# Antibody substitutions against a Rhodobacterales antibiotic biosynthesis monooxygenase

Target sequence: MYARITPYKMKPGSKDAAMKIMDKLKDQIMALPGQHSFLNVLDDKAGSGYVVSTTELSETSPETAEKIKGLWANFASYIEGQPQAHSFEVLADWKR

Starting antibody Fv: VH: EVQLVESGGGLIQPGGSLRLSCAASGLTLSNYDMSWVRQAPGKGLEWVSVLYTAGFTYYAGSVKGRFTISRDNSKNTLYLQMNSLRAEDTAVYYCARDGMFFQFDVWGQGTTVTVSS VL: DIQMTQSPSSLSASVGDRVTITCRASQSVDDYPNWYQQKPGKAPKLLIYASKNLQSGVPSRFSGSGSGTDFTLTISSLQPEDFATYYCQQVGSYGPRTFGPGTKVDIK

Predicted complex (target, then binder):
């Protein structure tokens, strides 16, 4: 199990609009090859957030990388800068 | 100051090979997705290839199997290896920073490749 | 593959005119395109990215709009330095690096 973690900075006042867009994209996000889970967290006061996506695949195909980038493009008006993803191995994933 | 400088263009015969270089200064190439974009004489822009920071590559259908994008992090240089060149590959070749929203926000000045007999 | 068209292919206008360039995708796209300006012998310059975000250093007379398959670049008051060719570029999940054929703007 692997994780792609993307820190991002949200423009002030953008939370509600970004959530509406994210709700529209749910099916596309969860249909990504190997996609296991998706968590998006935001400190709205600071505007700092993280997207944590877990996948069964150790590598992302070129086509999937293009799709992920295209999904981020829907948020261009609501985030600052260019978020950069980092890849990790999942060492533990405990749920109740 | 961010700068991208292409080199390695020239005149080559059909079926030949050529390697283009793009030397970067003011940015670390391994931190950014990078693309090659070309422009045939008197024509519009055509995207050629992207190299993602994670090392994934993607190619336009017109060049897939013939062109290879790569980088050398120690030299901070992007490459485009072009094999089996055709007359339709004649163009100015630009390297460009490939943004999160597919925008090309930093460009080199280009290097010219001419494929003719 | 998504194909992009632009209209007009060329135009002539006077300083101060409002200029509109249209870009059309062959399929409905998820988002507004990126727009570029290119002057003869120069590399393209990014004007607008991901719909309507103005790139740093680009004058506010440039704006982007549209939806679905039809998108526009507007120059609210044409200036002498706006003589150039303008390209749209599709953004989204399908063919995100597909450029239109360009619109040449000549100043009378």
């Amino acid at each position: 199990m692997y994780a792609r973690i993307t820190p991002y900075k949200m423009k002030p006042g953008s939370k509600d609009a970004a959530m509406k867009i994210m709700d529209k994209l749910k099916d596309q996000i969860m249909a990504l090859p190997g996609q296991h889970s998706f968590l998006n967290v935001l400190d709205d006061k600071a505007g700092s957030g993280y997207v944590v996506s877990t996948t069964e695949l150790s590598e992302t195909s070129p086509e999937t990388a293009e799709k992920i980038k295209g999904l981020w493009a829907n948020f261009a008006s609501y985030i600052e800068g260019q978020p950069q993803a980092h890849s990790f191995e999942v060492l533990a994933d405990w749920k109740r | 100051e961010v700068q991208l400088v292409e080199s390695g263009g020239g005149l080559i015969q059909p079926g030949g090979s050529l390697r283009l270089s793009c030397a970067a200064s003011g940015l670390t190439l391994s931190n950014y997705d990078m693309s090659w974009v070309r422009q045939a004489p008197g024509k519009g822009l055509e995207w050629v290839s992207v190299l993602y920071t994670a090392g994934f590559t993607y190619y336009a259908g017109s060049v897939k199997g013939r062109f290879t994008i790569s980088r050398d992090n120690s030299k901070n240089t992007l490459y485009l290896q072009m094999n089996s060149l055709r007359a339709e590959d004649t163009a100015v070749y630009y390297c460009a920073r490939d943004g999160m929203f597919f925008q090309f926000d930093v460009w080199g000045q280009g290097t010219t490749v001419t494929v003719s007999s | 593959d998504i194909q992009m068209t632009q209209s007009p292919s060329s135009l002539s206008a006077s300083v101060g005119d409002r200029v509109t360039i249209t870009c059309r995708a062959s399929q409905s796209v998820d988002d507004y395109p990126n727009w570029y300006q290119q002057k003869p012998g120069k590399a393209p310059k990014l004007l607008i990215y991901a719909s309507k975000n103005l790139q740093s250093g680009v004058p506010s007379r440039f704006s982007g709009s549209g939806s679905g398959t039809d998108f526009t670049l507007t120059i609210s008051s044409l200036q002498p330095e706006d003589f150039a060719t303008y390209y749209c570029q599709q953004v989204g999940s399908y063919g995100p690096r597909t450029f239109g054929p360009g619109t040449k703007v000549d100043i009378k």

The site centers on a helical stretch of the target, from P62 to A76, and the loop that follows it. At the start, heavy-chain CDR-H1 and CDR-H2 face target E66, K69 and their neighbors, while CDR-H3 reaches toward W72 and Q82. Numbering is sequential along each chain and follows no antibody scheme. All structures and outcomes here come from structure prediction rather than measurement, so real binding may differ.

## The light-chain edge and CDR-H2

What does light-chain D30T/P96S do to the starting design? It comes out behind in the prediction. Light-chain D30 in CDR-L1 only grazes target N74, and P96 in CDR-L3 only grazes target E66. The new design cannot be placed reliably, which such slight contacts do not explain.

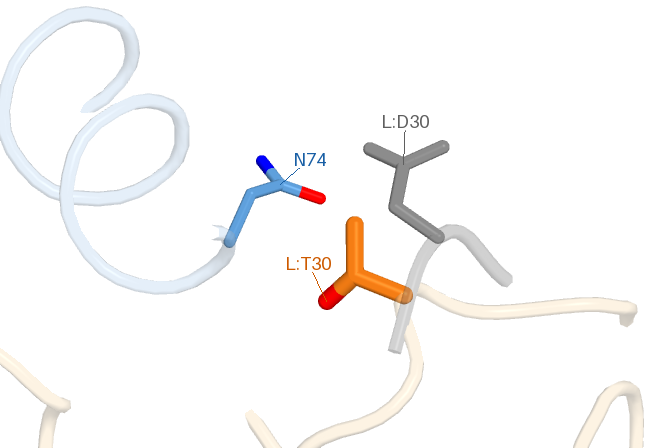
Light-chain D30T near target N74, with the old side chain gray, the new one orange and target residues blue. Each close-up shows one of several predicted models, with close polar atoms joined by dashes; the discussion ignores those that don't recur across predictions.

How does heavy-chain Y58S fare? The calculation disfavors it and finds no dependable pose. This CDR-H2 tyrosine rests against target P62, E63 and E66, a surface that serine is probably too small to cover.

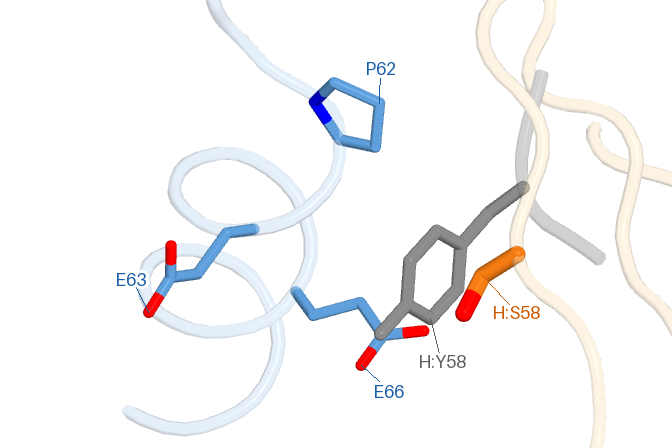
Heavy-chain Y58S with target P62, E63 and E66.

What about heavy-chain Y52R/Q103Y? The pair is expected to help and becomes the best design so far. In CDR-H2, arginine turns a hydrogen bond with target E66 into a salt bridge, though it sits near the like charge of K69. In CDR-H3, glutamine hardly reaches target Q82, whereas tyrosine packs against it and forms a backbone hydrogen bond. The pose also shifts, and heavy-chain D98 loses its salt bridge to target K69, so neither substitution can take the credit alone.

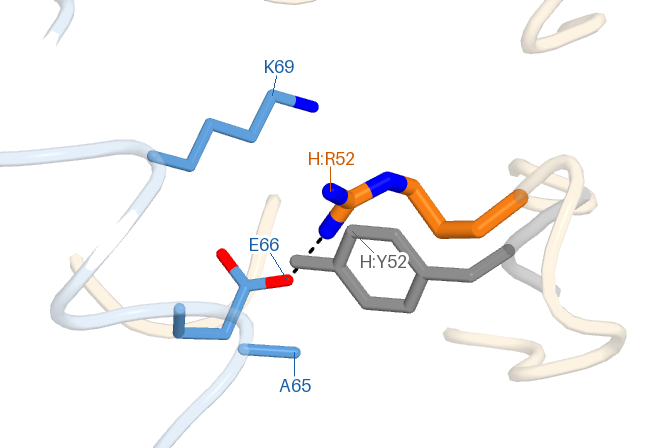
Heavy-chain Y52R with target A65, E66 and K69.

## CDR-H3 and the surface around target Q82

How does heavy-chain Y103N compare with the best design so far? Its predicted effect is negative, and its placement is uncertain. Asparagine is polar like tyrosine but lacks the broad ring, which suggests that packing against target Q82 matters.

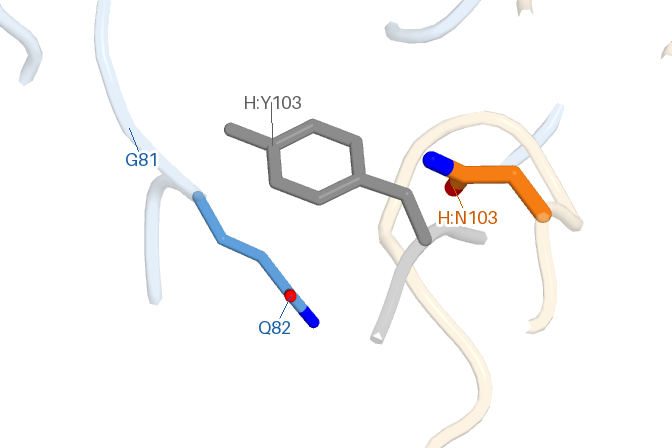
Heavy-chain Y103N with target G81 and Q82.

What happens with heavy-chain G99R/Y103F? It falls far behind in the prediction, with no trustworthy pose. G99 in CDR-H3 makes a backbone hydrogen bond to target K69, and arginine could crowd the loop or repel that lysine. Phenylalanine keeps the ring beside target Q82 but drops the hydroxyl. Either change could be responsible.

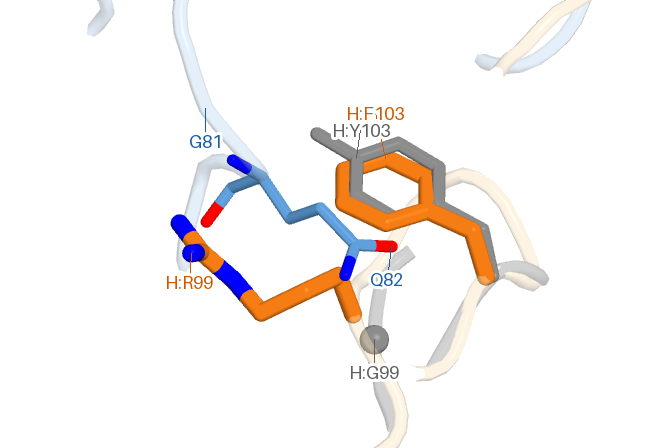
Heavy-chain G99R/Y103F laid onto the earlier design's pose, with target G81 and Q82.

What is the effect of heavy-chain F101Y? The calculation strongly disfavors it and no longer settles on a pose. This CDR-H3 phenylalanine nestles among target W72, A73, F75, A76, I79 and P83. That largely nonpolar pocket probably has neither room nor a partner for an added hydroxyl.

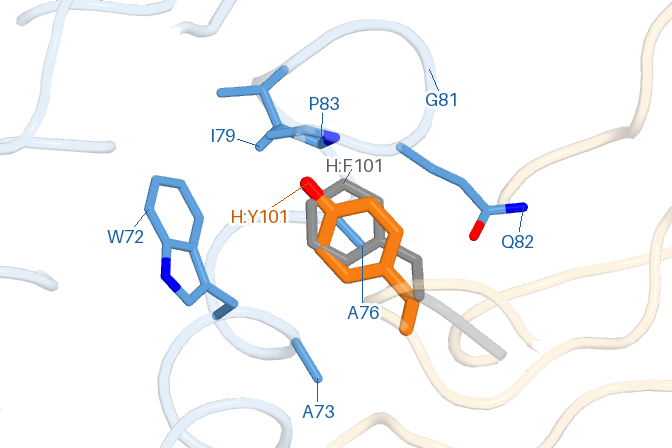
Heavy-chain F101Y among target W72, A73, A76, I79, Q82 and P83.

Where does heavy-chain T53Y/G99H land? It is expected to hurt a great deal, and the modelled complex is unreliable. T53 in CDR-H2 packs against target Q84 and hydrogen-bonds to it, an arrangement that a bulky tyrosine may spoil. Histidine again adds bulk where heavy-chain G99 meets target K69. Both glycine replacements are consistent with a tight space, but neither is tested alone.

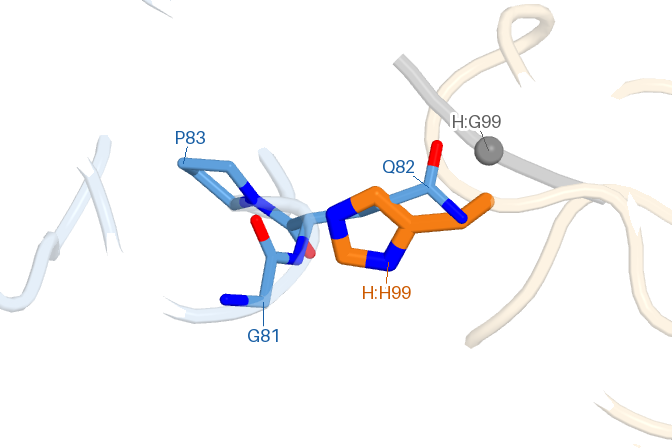
Heavy-chain G99H laid onto the earlier design's pose, with target G81, Q82 and P83.

How about heavy-chain Y103L with light-chain R97K? The predicted effect is strongly negative, and no convincing pose emerges. Leucine removes the flat ring that lies against target Q82. Lysine in CDR-L3 keeps a positive charge at a position near target K69, so it is unlikely to ease that repulsion. The two effects cannot be separated.

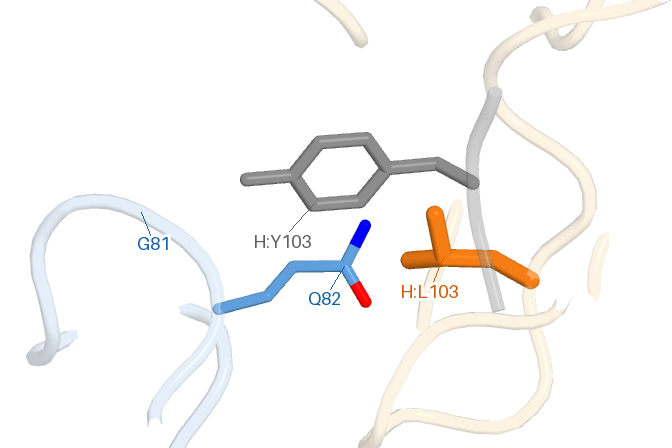
Heavy-chain Y103L with target G81 and Q82.

## The CDR loops along the target helix

What does heavy-chain F102N do? It comes out far ahead in the prediction and becomes the best design so far. Phenylalanine at this CDR-H3 position packs against target K69, whereas asparagine hydrogen-bonds to it. The backbone hydrogen bond to target Q82 survives, and heavy-chain M100 now also rests on the lysine. A small polar group seems to suit this charged spot better than a nonpolar ring.

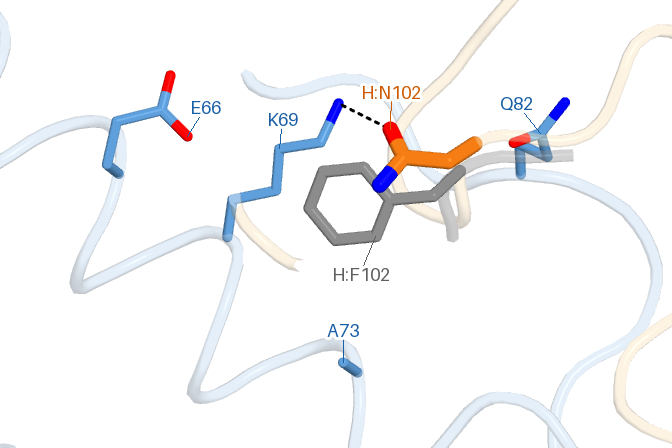
Heavy-chain F102N with target E66, K69, A73 and Q82.

How does heavy-chain R52Y/N102F perform? The calculation disfavors it. Tyrosine trades the salt bridge with target E66 for a hydrogen bond. Phenylalanine packs against target K69 and G70 but loses the hydrogen bonds to K69 and Q82. Since the previous design isolates position 102, losing asparagine is the likelier cause.

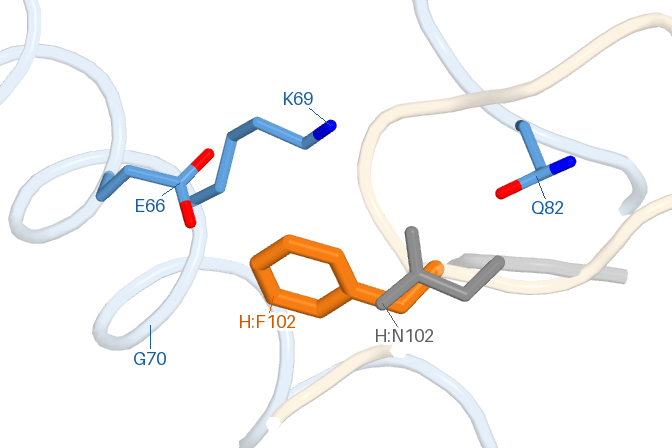
Heavy-chain N102F with target E66, K69, G70 and Q82.

What follows from heavy-chain F101S/D105S? The design drops far behind in the prediction and has no credible pose. D105 in CDR-H3 only brushes target Q82, while F101 fills the pocket beside target W72. Serine would leave that pocket mostly empty, the more plausible explanation.

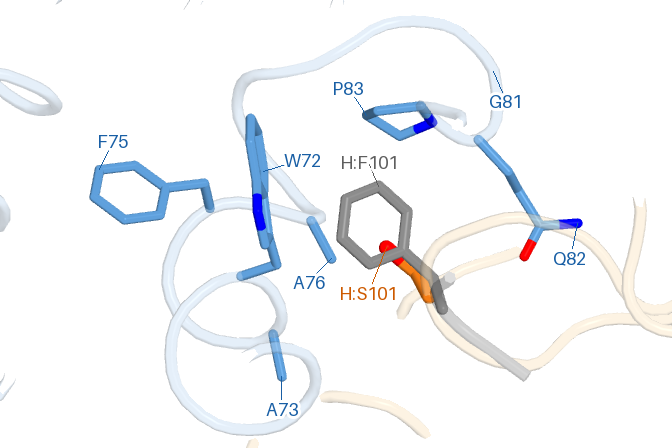
Heavy-chain F101S laid onto the earlier design's pose, with target W72, A73, F75, A76 and P83.

And heavy-chain R52S/F101Q? This pair is expected to hurt badly, and its position on the target is unresolved. Serine cannot replace the salt bridge to target E66, and glutamine offers a polar amide to a nonpolar pocket. The latter fits the other results at position 101, though both substitutions may contribute.

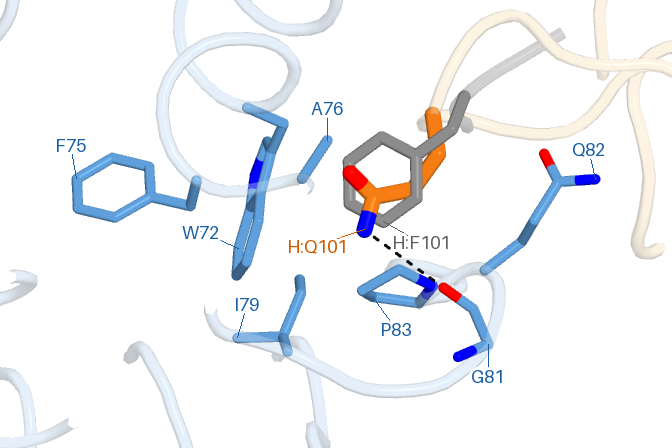
Heavy-chain F101Q with target W72, F75, A76, I79 and P83.

What does heavy-chain F56I change? The prediction is about level, so phenylalanine stays. Its ring in CDR-H2 covers target S61, P62 and A65, while isoleucine keeps only P62. The extra coverage appears to add little.

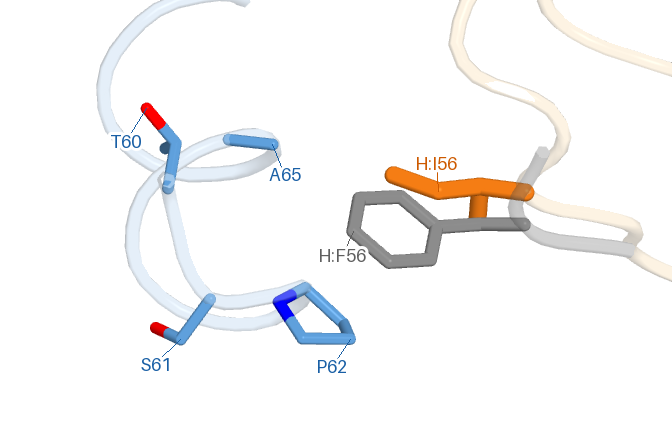
Heavy-chain F56I with target T60, S61, P62 and A65.

How does heavy-chain D33E/R52Y turn out? Its predicted effect is positive, making it the best design so far. In CDR-H1, the longer glutamate keeps the salt bridge to target K69 and adds a backbone hydrogen bond with Q84. Tyrosine hydrogen-bonds to target E66, packs against P62 and A65, and removes a positive charge near K69. Heavy-chain T53 also switches from target Q84 to the backbone of A85. The gain belongs to the pair, but it shows that position 52 can do without arginine.

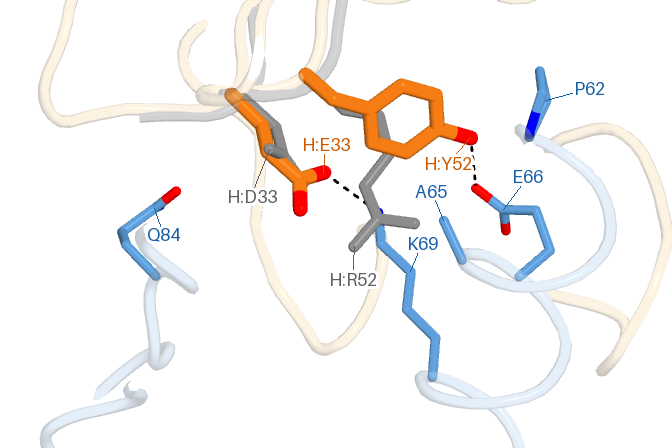
Heavy-chain R52Y/D33E, with the old binder laid onto the new pose beside target P62, A65, E66, K69 and Q84.

## The rim and center of the interface

What comes of heavy-chain T57D with light-chain Y49F? The predicted effect is roughly neutral, and neither is kept. Heavy-chain position 57 in CDR-H2 only skims target P62 with either residue. Light-chain Y49, in the framework, lightly touches target K11, A76 and I79, and phenylalanine keeps only A76. Such marginal contacts probably carry little weight.

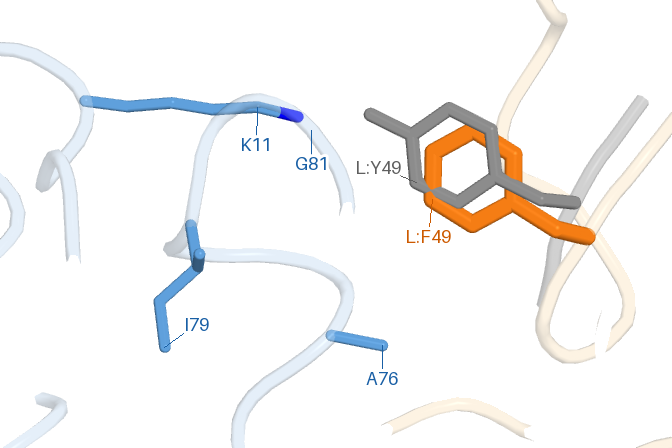
Light-chain Y49F with target K11, A76, I79 and G81.

How does heavy-chain Y52V/N102Y compare? It comes out behind in the prediction. Valine gives up the packing against target P62 and A65 and the hydrogen bond to E66, hardly touching even K69. Tyrosine at 102 keeps asparagine's hydrogen bonds to target E66 and Q82 but loses the one to K69. Either loss could matter.

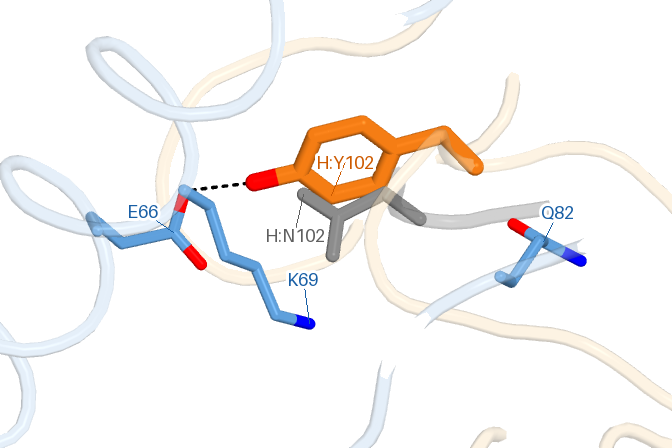
Heavy-chain N102Y with target E66, K69 and Q82.

What does heavy-chain Y103Q do? The calculation strongly disfavors it. Tyrosine packs against target Q82, makes a backbone hydrogen bond with it, and hydrogen-bonds to the backbone of G81. Glutamine retains only a faint touch on Q82, and hydrogen bonds to target Q84 and A85 disappear too. This single substitution suggests that the tyrosine steadies the wider interface.

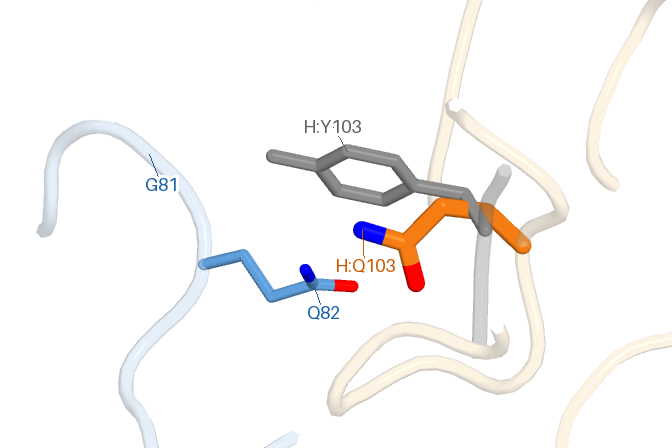
Heavy-chain Y103Q with target G81 and Q82.

## What the target wants from a binder

The best design overall carries heavy-chain D33E/F102N/Q103Y, with position 52 back at its original tyrosine. It comes out far ahead of the start in the prediction, and its interface is modelled with confidence.

Best design: VH: EVQLVESGGGLIQPGGSLRLSCAASGLTLSNYEMSWVRQAPGKGLEWVSVLYTAGFTYYAGSVKGRFTISRDNSKNTLYLQMNSLRAEDTAVYYCARDGMFNYFDVWGQGTTVTVSS VL: DIQMTQSPSSLSASVGDRVTITCRASQSVDDYPNWYQQKPGKAPKLLIYASKNLQSGVPSRFSGSGSGTDFTLTISSLQPEDFATYYCQQVGSYGPRTFGPGTKVDIK

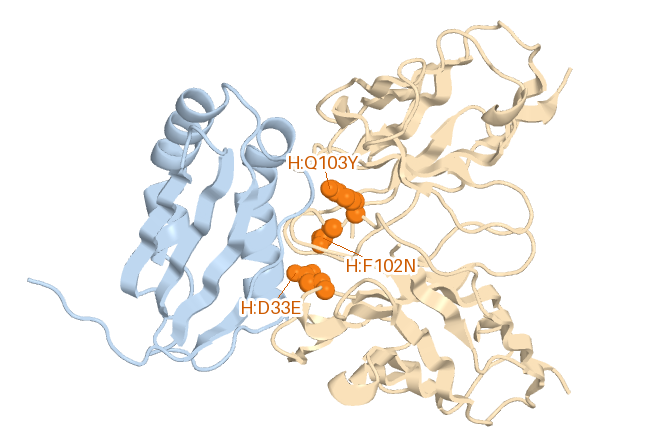
The whole final complex, with the target pale blue, the binder pale orange and side chains that differ from the start as orange spheres.

The predictions favor an interface carried by CDR-H3. Heavy-chain F101 supplies a nonpolar ring for the pocket beside target W72, N102 a small amide for target E66 and K69, and Y103 a ring and hydroxyl for target Q82 and G81. Around this core, the favored design has an acidic side chain at heavy-chain 33 for target K69, and tyrosines at heavy-chain 52 and 58 against target P62 and E66. Heavy-chain 56 and 57 and light-chain 49 appear more tolerant.

On the heavy chain, the calculations argue against polar groups at 101, rings at 102, replacing the tyrosine at 103 and small side chains at 52 or 58. Bulk at 99 also looks unwelcome, although the evidence there and at 52 comes only from paired substitutions.